# Redesigning a nanobody against a pyridoxamine 5'-phosphate oxidase N-terminal domain-containing protein

Target sequence: MASWQEFEKEIPDLAARVVASMGKGRHKTMATLRADGSPRISGTEVEFKDGEVWIGSMPGAVKALDLRRDGRVAIHSPSDDPDDANPGAWSGDAKLSGRAVEVDDAAVLQAYGGPPGQEFHLFRIDVSEVVFTRVDEEGEHLVVDMWHEGRGRRVVRRK

Starting nanobody (VHH): QVQLVESGGGLVRPGGSLRLSCAASGSDIRIYVMGWYRQAPGKQRELVARISSDGSTNYADSVKGRFTISRDNAKNAVYLQMNSLKPEDTAVYYCNAKKSYSSIFAYWGQGTQVTVSS

The predicted pose of the binder on its target:
């Protein structure tokens, strides 16, 4: 696992594209694991702050309980559709996966806190995979720009 | 990330007025729900006023008719006009930014002290 900061320092242009894609909307799609190992999809807010990737949750939310039990997580940027008439103008999409680590330091929780008087769960995400996908300018290829911890950056073009 | 700095607090007599300012930097406030909260010693922080990106406002019952929140997107600033101040308005006042009313994440300023005393 790498911290977001370590990944960002290694590949700053890919990190910037991912942050931009995640910022297209308030809610991202998150995958977590149920107790029996089956997948769960939920909506989540994601914050890129102080060189880290953060997710928060209200107390007792099932996605937070999933992450406490098994920190494996994946997040996809907000969905948008390419214009069939101009697919090369699509802004692309992004995803990341790794492990969520709960933060219980009171000062950190206060700095990122939600509504006053409410408790919440705060997780930092360490990454093992980061992917940005777009269509080339000609509209002919899907361009997959990816990084995996231990393997580095790779770009693949597909028809 | 947005940074918020409050100013305009001070000591004022009951019945007086103050205008608080919240200067934002690092992000455009047009995308945020902006708010003022306050915290008196030994109490929990409470909402005072909130203003949405579309200009819609919401006020705590204890301040309705006396306080007015406004935003100036061109100056990247939010204000709280406080009239007819009472001793129970004594608190540290905090500016706050959220991307939506229900957002789990919030950005806070450092606070500015308001003291209403004879």
């Amino acid at each position: 696992m790498a911290s977001w900061q370590e990944f960002e320092k290694e590949i700053p242009d890919l990190a910037a594209r991912v942050v931009a894609s995640m910022g297209k909307g308030r809610h991202k799609t998150m995958a977590t694991l149920r107790a029996d190992g089956s997948p769960r999809i939920s909506g989540t807010e994601v914050e890129f702050k102080d060189g880290e990737v953060w997710i928060g949750s209200m107390p007792g939310a099932v996605k937070a309980l999933d992450l406490r039990r098994d920190g494996r997580v994946a997040i996809h940027s907000p969905s948008d559709d390419p214009d069939d008439a101009n697919p090369g103008a699509w802004s692309g999409d992004a995803k990341l996966s790794g492990r969520a680590v709960e933060v219980d330091d009171a000062a950190v929780l206060q700095a990122y806190g939600g509504p006053p008087g409410q408790e919440f769960h705060l997780f930092r995400i360490d990454v093992s995979e980061v992917v940005f996908t777009r269509v080339d300018e000609e509209g002919e290829h899907l361009v997959v720009d990816m990084w995996h911890e231990g393997r580095g950056r790779r770009v693949v073009r597909r028809k | 990330q947005v940074q918020l700095v409050e100013s305009g607090g001070g000591l004022v007599r009951p019945g007086g007025s103050l205008r608080l300012s919240c200067a934002a930097s690092g992000s455009d406030i047009r995308i945020y729900v902006m708010g003022w909260y306050r915290q008196a010693p030994g109490k929990q922080r409470e909402l005072v006023a909130r203003i949405s990106s579309d200009g819609s406002t919401n006020y705590a019952d204890s301040v309705k008719g006396r306080f007015t929140i406004s935003r100036d997107n061109a100056k990247n600033a939010v204000y709280l006009q406080m009239n007819s101040l009472k001793p129970e308005d004594t608190a540290v006042y905090y500016c706050n930014a959220k991307k939506s009313y229900s957002s789990i994440f919030a950005y806070w300023g450092q606070g500015t002290q308001v003291t209403v005393s004879s």

The target is a pyridoxamine 5'-phosphate oxidase N-terminal domain-containing protein. The site combines strand residues (including Glu47, Trp54 to Ser57 and Leu122), a helical stretch from Gln110 to Tyr112, and the following loop from Gly113 to Phe120. Other loops supply Arg26, Glu45 and Met58.

All structures and outcomes here are computed rather than measured. Numbering runs sequentially along each chain and follows no antibody scheme.

## Design 1: D28F+I104V+A106G

These replacements affect the binder's Asp28 in CDR1 and its Ile104 and Ala106 in CDR3. The starting nanobody has no reliable pose, so their contacts are unknown. Given all three, the variant is expected to fall short of the start in binding the target. It cannot be placed reliably either, so contacts offer no explanation, and the start remains the running best.

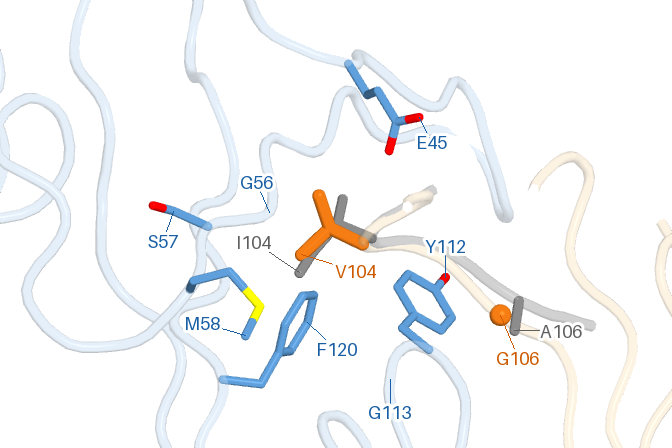
I104V and A106G near target Met58, Tyr112 and Phe120, with old side chains gray, new ones orange and target residues blue. These views use one predicted model apiece and draw its polar contacts as dashes; some don't hold up in repeat predictions, and the text doesn't count them.

## Design 2: I29T+K98Q+A106G

Again from the start, binder Ile29 in CDR1 changes along with Lys98 and Ala106 in CDR3, all with unknown contacts. With these replacements, predicted binding goes up, and this becomes the running best.

A defined pose emerges, in which the binder's Gly106 forms backbone-to-backbone hydrogen bonds with target Tyr112 and Gly113. Its Gln98 grazes target Gly114, Pro115 and Gln118, while Thr29 makes no lasting contact. Glycine may let the backbones approach closely, but design 1 also had it, so it cannot take sole credit.

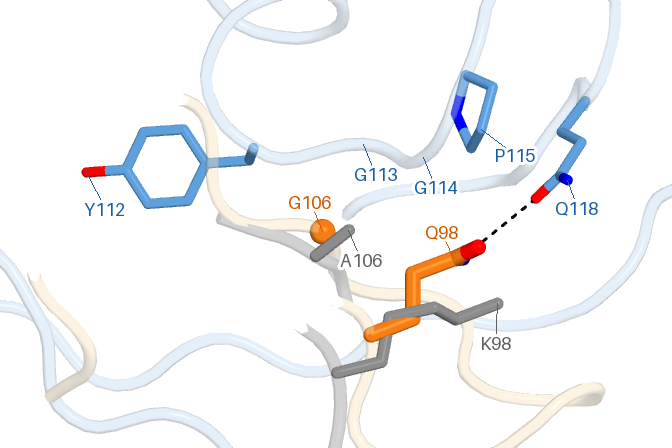
A106G and K98Q beside target Tyr112, Gly113, Pro115 and Gln118.

## Design 3: G106S

Serine replaces the binder glycine that pairs with target Tyr112 and Gly113. Following G106S, the nanobody is predicted to bind more weakly, so glycine stays. Ser106 keeps only the Tyr112 bond. The binder also loses Trp108 packing against target Pro115 and a Gln1 hydrogen bond to the target's Phe48 backbone. A side chain here probably crowds the paired backbones.

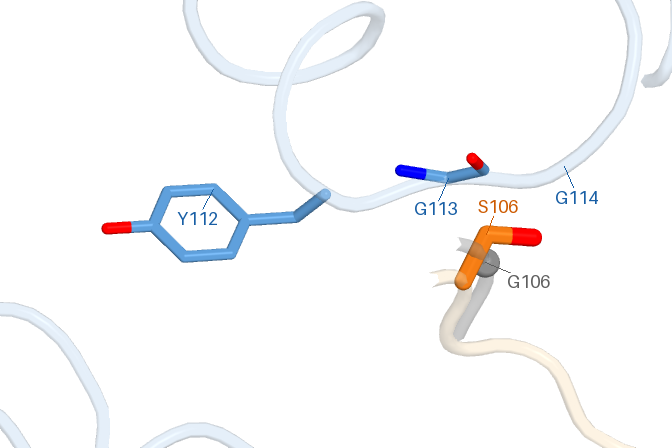
G106S beside target Tyr112, Gly113 and Gly114.

## Design 4: I104N+Y107K

Binder Ile104 rests against target Gly56, Ser57, Met58 and Phe120, and its backbone hydrogen-bonds to Glu45. Binder Tyr107 lies against target Glu47 and hydrogen-bonds to it. Given both replacements, the variant is expected to fall far short of the running best, and it is dropped.

No dependable pose remains. Asparagine likely suits the nonpolar Met58 and Phe120 poorly, and lysine lacks tyrosine's packing surface, but the two effects cannot be separated.

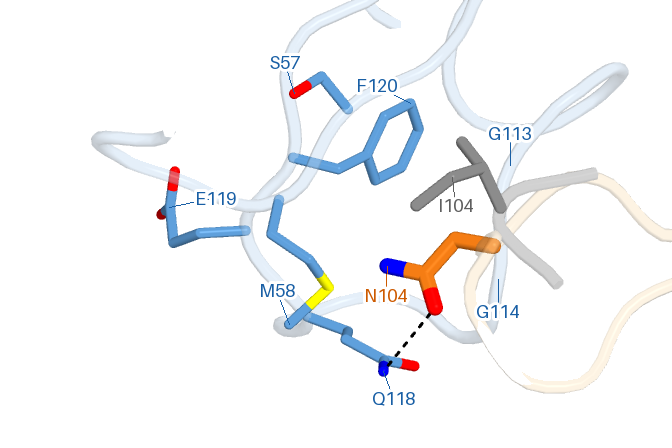
I104N with target Ser57, Met58, Gln118 and Phe120.

## Design 5: I104V

Binder Ile104, which lies against the target's Gly56 to Met58 stretch and Phe120, now shrinks by one carbon. With I104V, computed binding rises, and valine is carried forward.

Val104 keeps those packing partners but loses the backbone bond to target Glu45. The binder's Arg30 backbone gains a bond to target Arg26, while its Gln1 and Trp108 let go of target Phe48 and Pro116, respectively. The smaller nonpolar side chain may simply fit this patch more comfortably.

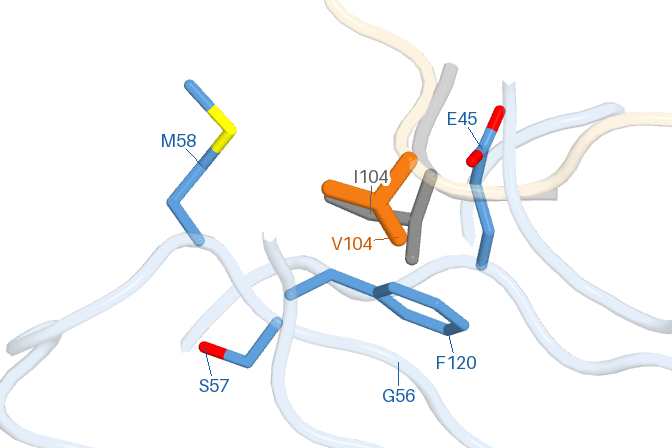
I104V among target Glu45, Gly56, Ser57, Met58 and Phe120.

## Design 6: F105R

The binder's Phe105, in CDR3, nestles among target Glu45, Glu47, Trp54, Ile55, Gly56 and Leu122. Following F105R, modelled binding is far weaker, so phenylalanine stays. The variant has no trustworthy pose. Although two glutamates lie nearby, a flexible charged chain probably cannot stand in for a ring against Trp54 and Leu122.

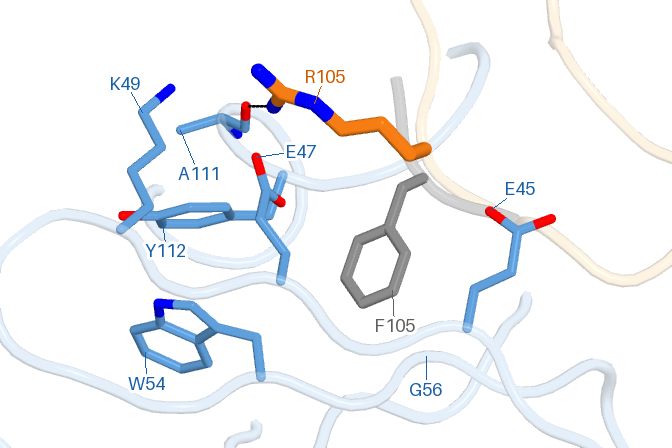
F105R with target Glu45, Glu47, Trp54 and Tyr112.

## Design 7: S52T

Binder Ser52 sits in CDR2 and has no consistent contact with the target. Given S52T, the variant is expected to surpass the running best, and it takes over. Thr52 finds no target partner either, and the bond from the binder's Arg30 backbone to target Arg26 disappears. The contacts do not explain this gain.

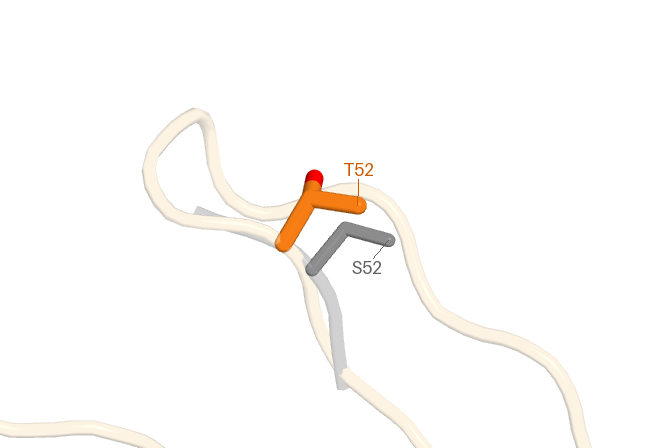
S52T, with no target residue close enough to draw.

## Design 8: R30K+S103Y+F105Y

In the binder, Arg30 currently has no stable partner, Ser103 hydrogen-bonds to target Glu45, and Phe105 occupies the target's Trp54 and Leu122 patch. With these replacements, predicted binding drops sharply, and none is kept.

Tyr103 gives up Glu45 for a backbone bond to target Gly114 and packing against Pro115 and Gln118. Tyr105 hydrogen-bonds to the target backbone at Glu45 and Gly56 but loses Trp54 and Leu122, and binder Val104 leaves target Met58. New hydrogen bonds, including one from the Lys30 backbone to target Arg26, apparently cannot make up for the disturbed CDR3 packing.

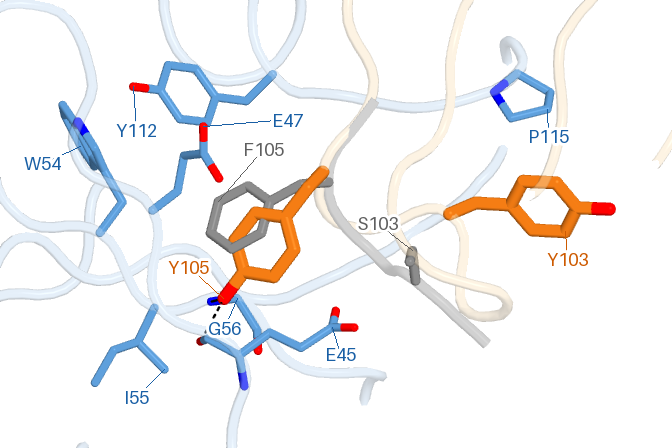
F105Y and S103Y with target Glu45, Trp54, Gly56 and Pro115.

## Design 9: R30K

Binder Arg30, still without a stable target contact, now changes alone. Following R30K, the nanobody is predicted to bind about as strongly as before, and the running best is unchanged. Lys30 makes no lasting contact either, which suggests that the loss in design 8 comes from one or both tyrosines.

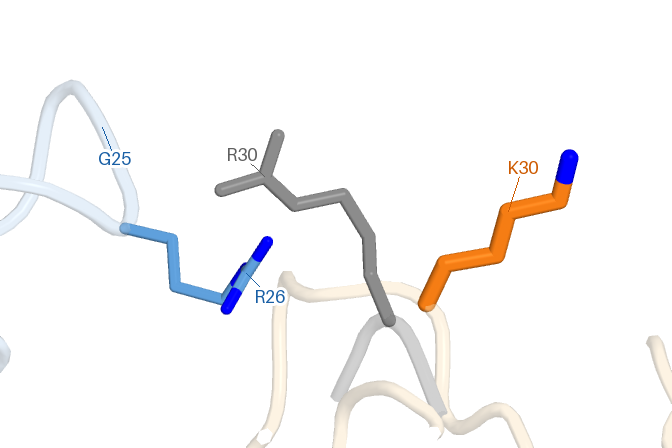
R30K near target Gly25 and Arg26.

## Design 10: R30W+F105Y

Tryptophan replaces the binder's unengaged Arg30, and its Phe105, packed against target Trp54 and Leu122, gains a hydroxyl. Given this pair, the variant is expected to bind far less well than the running best, and it is discarded.

It cannot be placed with confidence. F105Y is shared with design 8, so the hydroxyl may be hard to accommodate, although neither design isolates it.

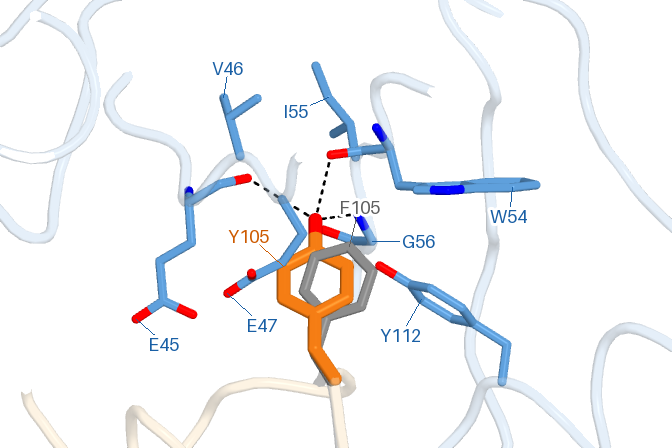
F105Y with target Glu45, Glu47, Trp54 and Gly56.

## Design 11: S103E

Binder Ser103 hydrogen-bonds to target Glu45. With S103E, computed binding falls steeply, so serine stays. Glu103 presses against Glu45 without that bond, and repulsion between the two carboxylates is the likely cause. Contacts shift elsewhere too: binder Asn96 and Trp108 lose target Pro115 and Gly114, respectively, while binder Tyr37 picks up target Pro116.

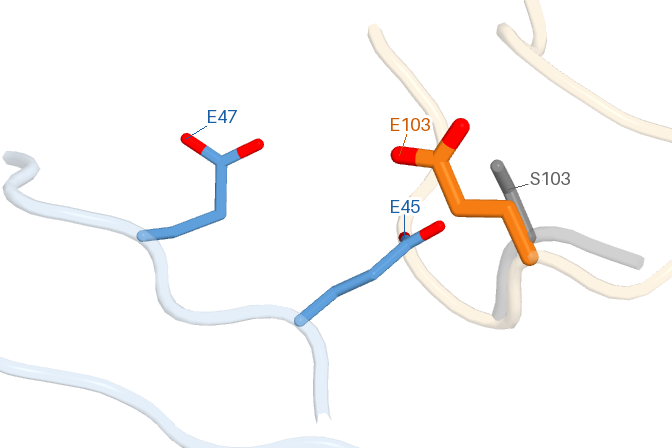
S103E beside target Glu45 and Glu47.

## Design 12: S103N+F105N

Asparagine replaces both the binder's Ser103, partner of target Glu45, and its Phe105, which covers the target strands around Trp54. Following both replacements, the nanobody is predicted to bind far more weakly, and neither is kept. There is no reliable pose to read. Losing the ring is a plausible cause, as in design 6, though Asn103 may contribute.

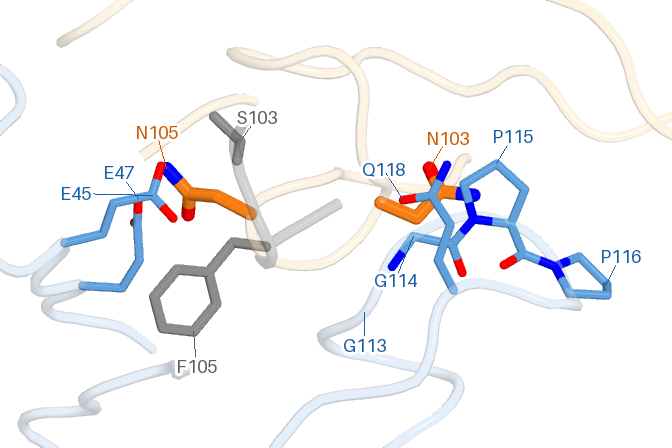
F105N and S103N laid onto the earlier design's pose, with target Glu45, Glu47, Pro115 and Gln118.

## Design 13: I31L+Y101K

Neither the binder's Ile31 in CDR1 nor its Tyr101 in CDR3 touches the target consistently. Given these replacements, the variant is expected to outdo the running best in binding, and both are carried forward.

Leu31 only brushes target Arg26, and Lys101 has no regular partner. However, Arg26 now forms a salt bridge with binder Asp28 and hydrogen bonds with the backbones of binder Arg30 and Lys99. Binder Gln1 and Trp108 lose their packing against target Lys49 and Gly114, respectively. The benefit may be indirect, with the loops settling around Arg26, and it cannot be assigned to either replacement alone.

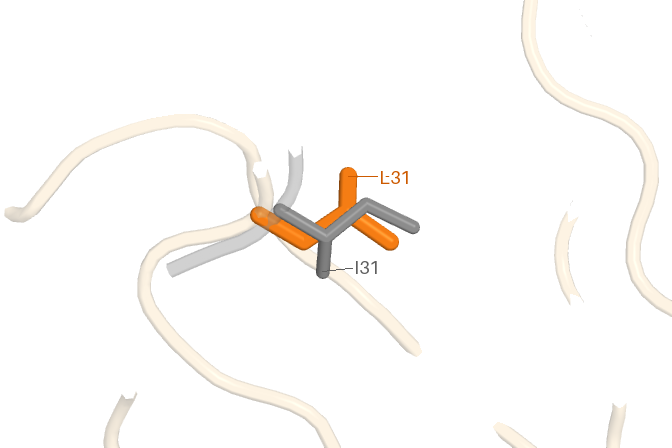
I31L, with no target residue near enough to draw.

## Design 14: Q98K+G106A

These replacements restore two starting residues. Binder Gln98 hydrogen-bonds to target Gln118, and binder Gly106 pairs with the target's Tyr112 and Gly113 backbone. With both reverted, predicted binding goes down sharply, and the running best stands.

Lys98 merely grazes Gln118, and Ala106 loses the Gly113 bond, as serine did. Binder Asp28 and Arg30 also release target Arg26. This fits a need for glycine at 106, although the lost glutamine bond may matter too.

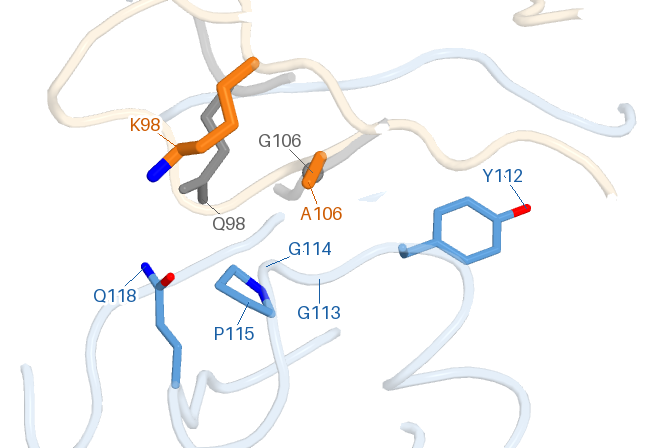
G106A and Q98K beside target Tyr112, Gly113 and Gln118.

## Design 15: L31P

Binder Leu31 lightly touches target Arg26. Following L31P, modelled binding is weaker, so leucine stays. Pro31 has no lasting contact, and target Arg26 loses its bonds to binder Asp28 and Arg30 while gaining packing from binder Ser100. Proline's constrained backbone may bend CDR1 out of the shape that holds Arg26.

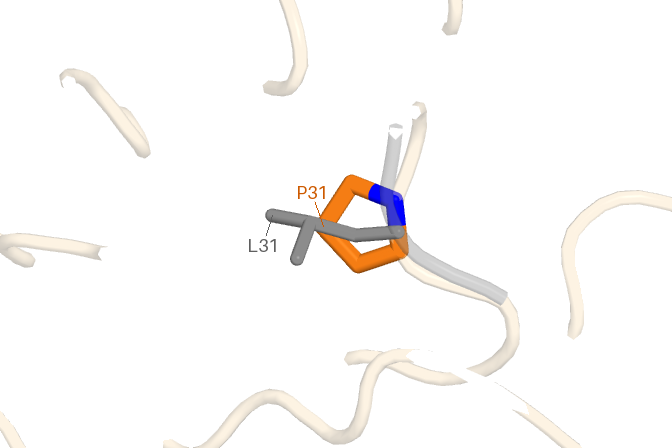
L31P, with no target residue within drawing range.

## The overall best design

Design 13 is the best, carrying I29T+I31L+S52T+K98Q+Y101K+I104V+A106G. It is predicted to bind far better than the start, with a confidently modelled interface.

Final sequence: QVQLVESGGGLVRPGGSLRLSCAASGSDTRLYVMGWYRQAPGKQRELVARITSDGSTNYADSVKGRFTISRDNAKNAVYLQMNSLKPEDTAVYYCNAQKSKSSVFGYWGQGTQVTVSS

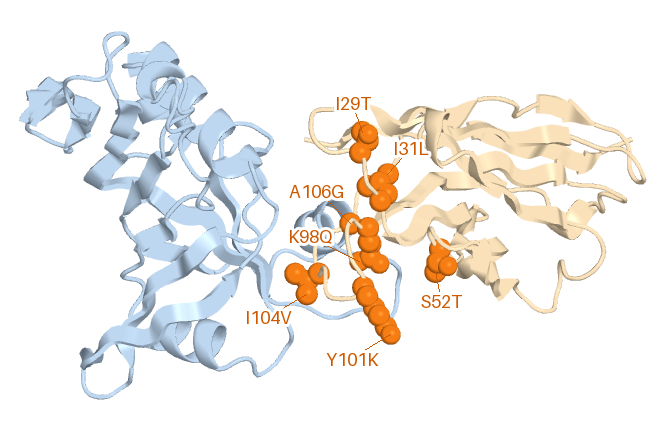
The whole final complex, with the target pale blue, the binder pale orange and side chains that differ from the start as orange spheres.

## What this target wants from a binder

The predictions favor an interface carried by CDR3. They prefer a small hydrogen-bonding serine at 103 for target Glu45, a compact nonpolar valine at 104 for Met58 and Phe120, and phenylalanine at 105 for Trp54 and Leu122. At 106 they favor glycine, which pairs with the target backbone at Tyr112 and Gly113.

Around that core, binder Gln98 bonds to target Gln118, binder Lys99 and Tyr107 engage target Glu47, and binder Tyr37, Asn96 and Trp108 surround target Pro115. Binder Asp28 adds a salt bridge to target Arg26. None of these supporting residues is tested alone.

The predictions argue against a negative charge at 103, a side chain at 106, arginine at 105 and proline at 31. Asparagine at 104 and tyrosine or asparagine at 103 or 105 also look unfavorable, though they appear only alongside other replacements.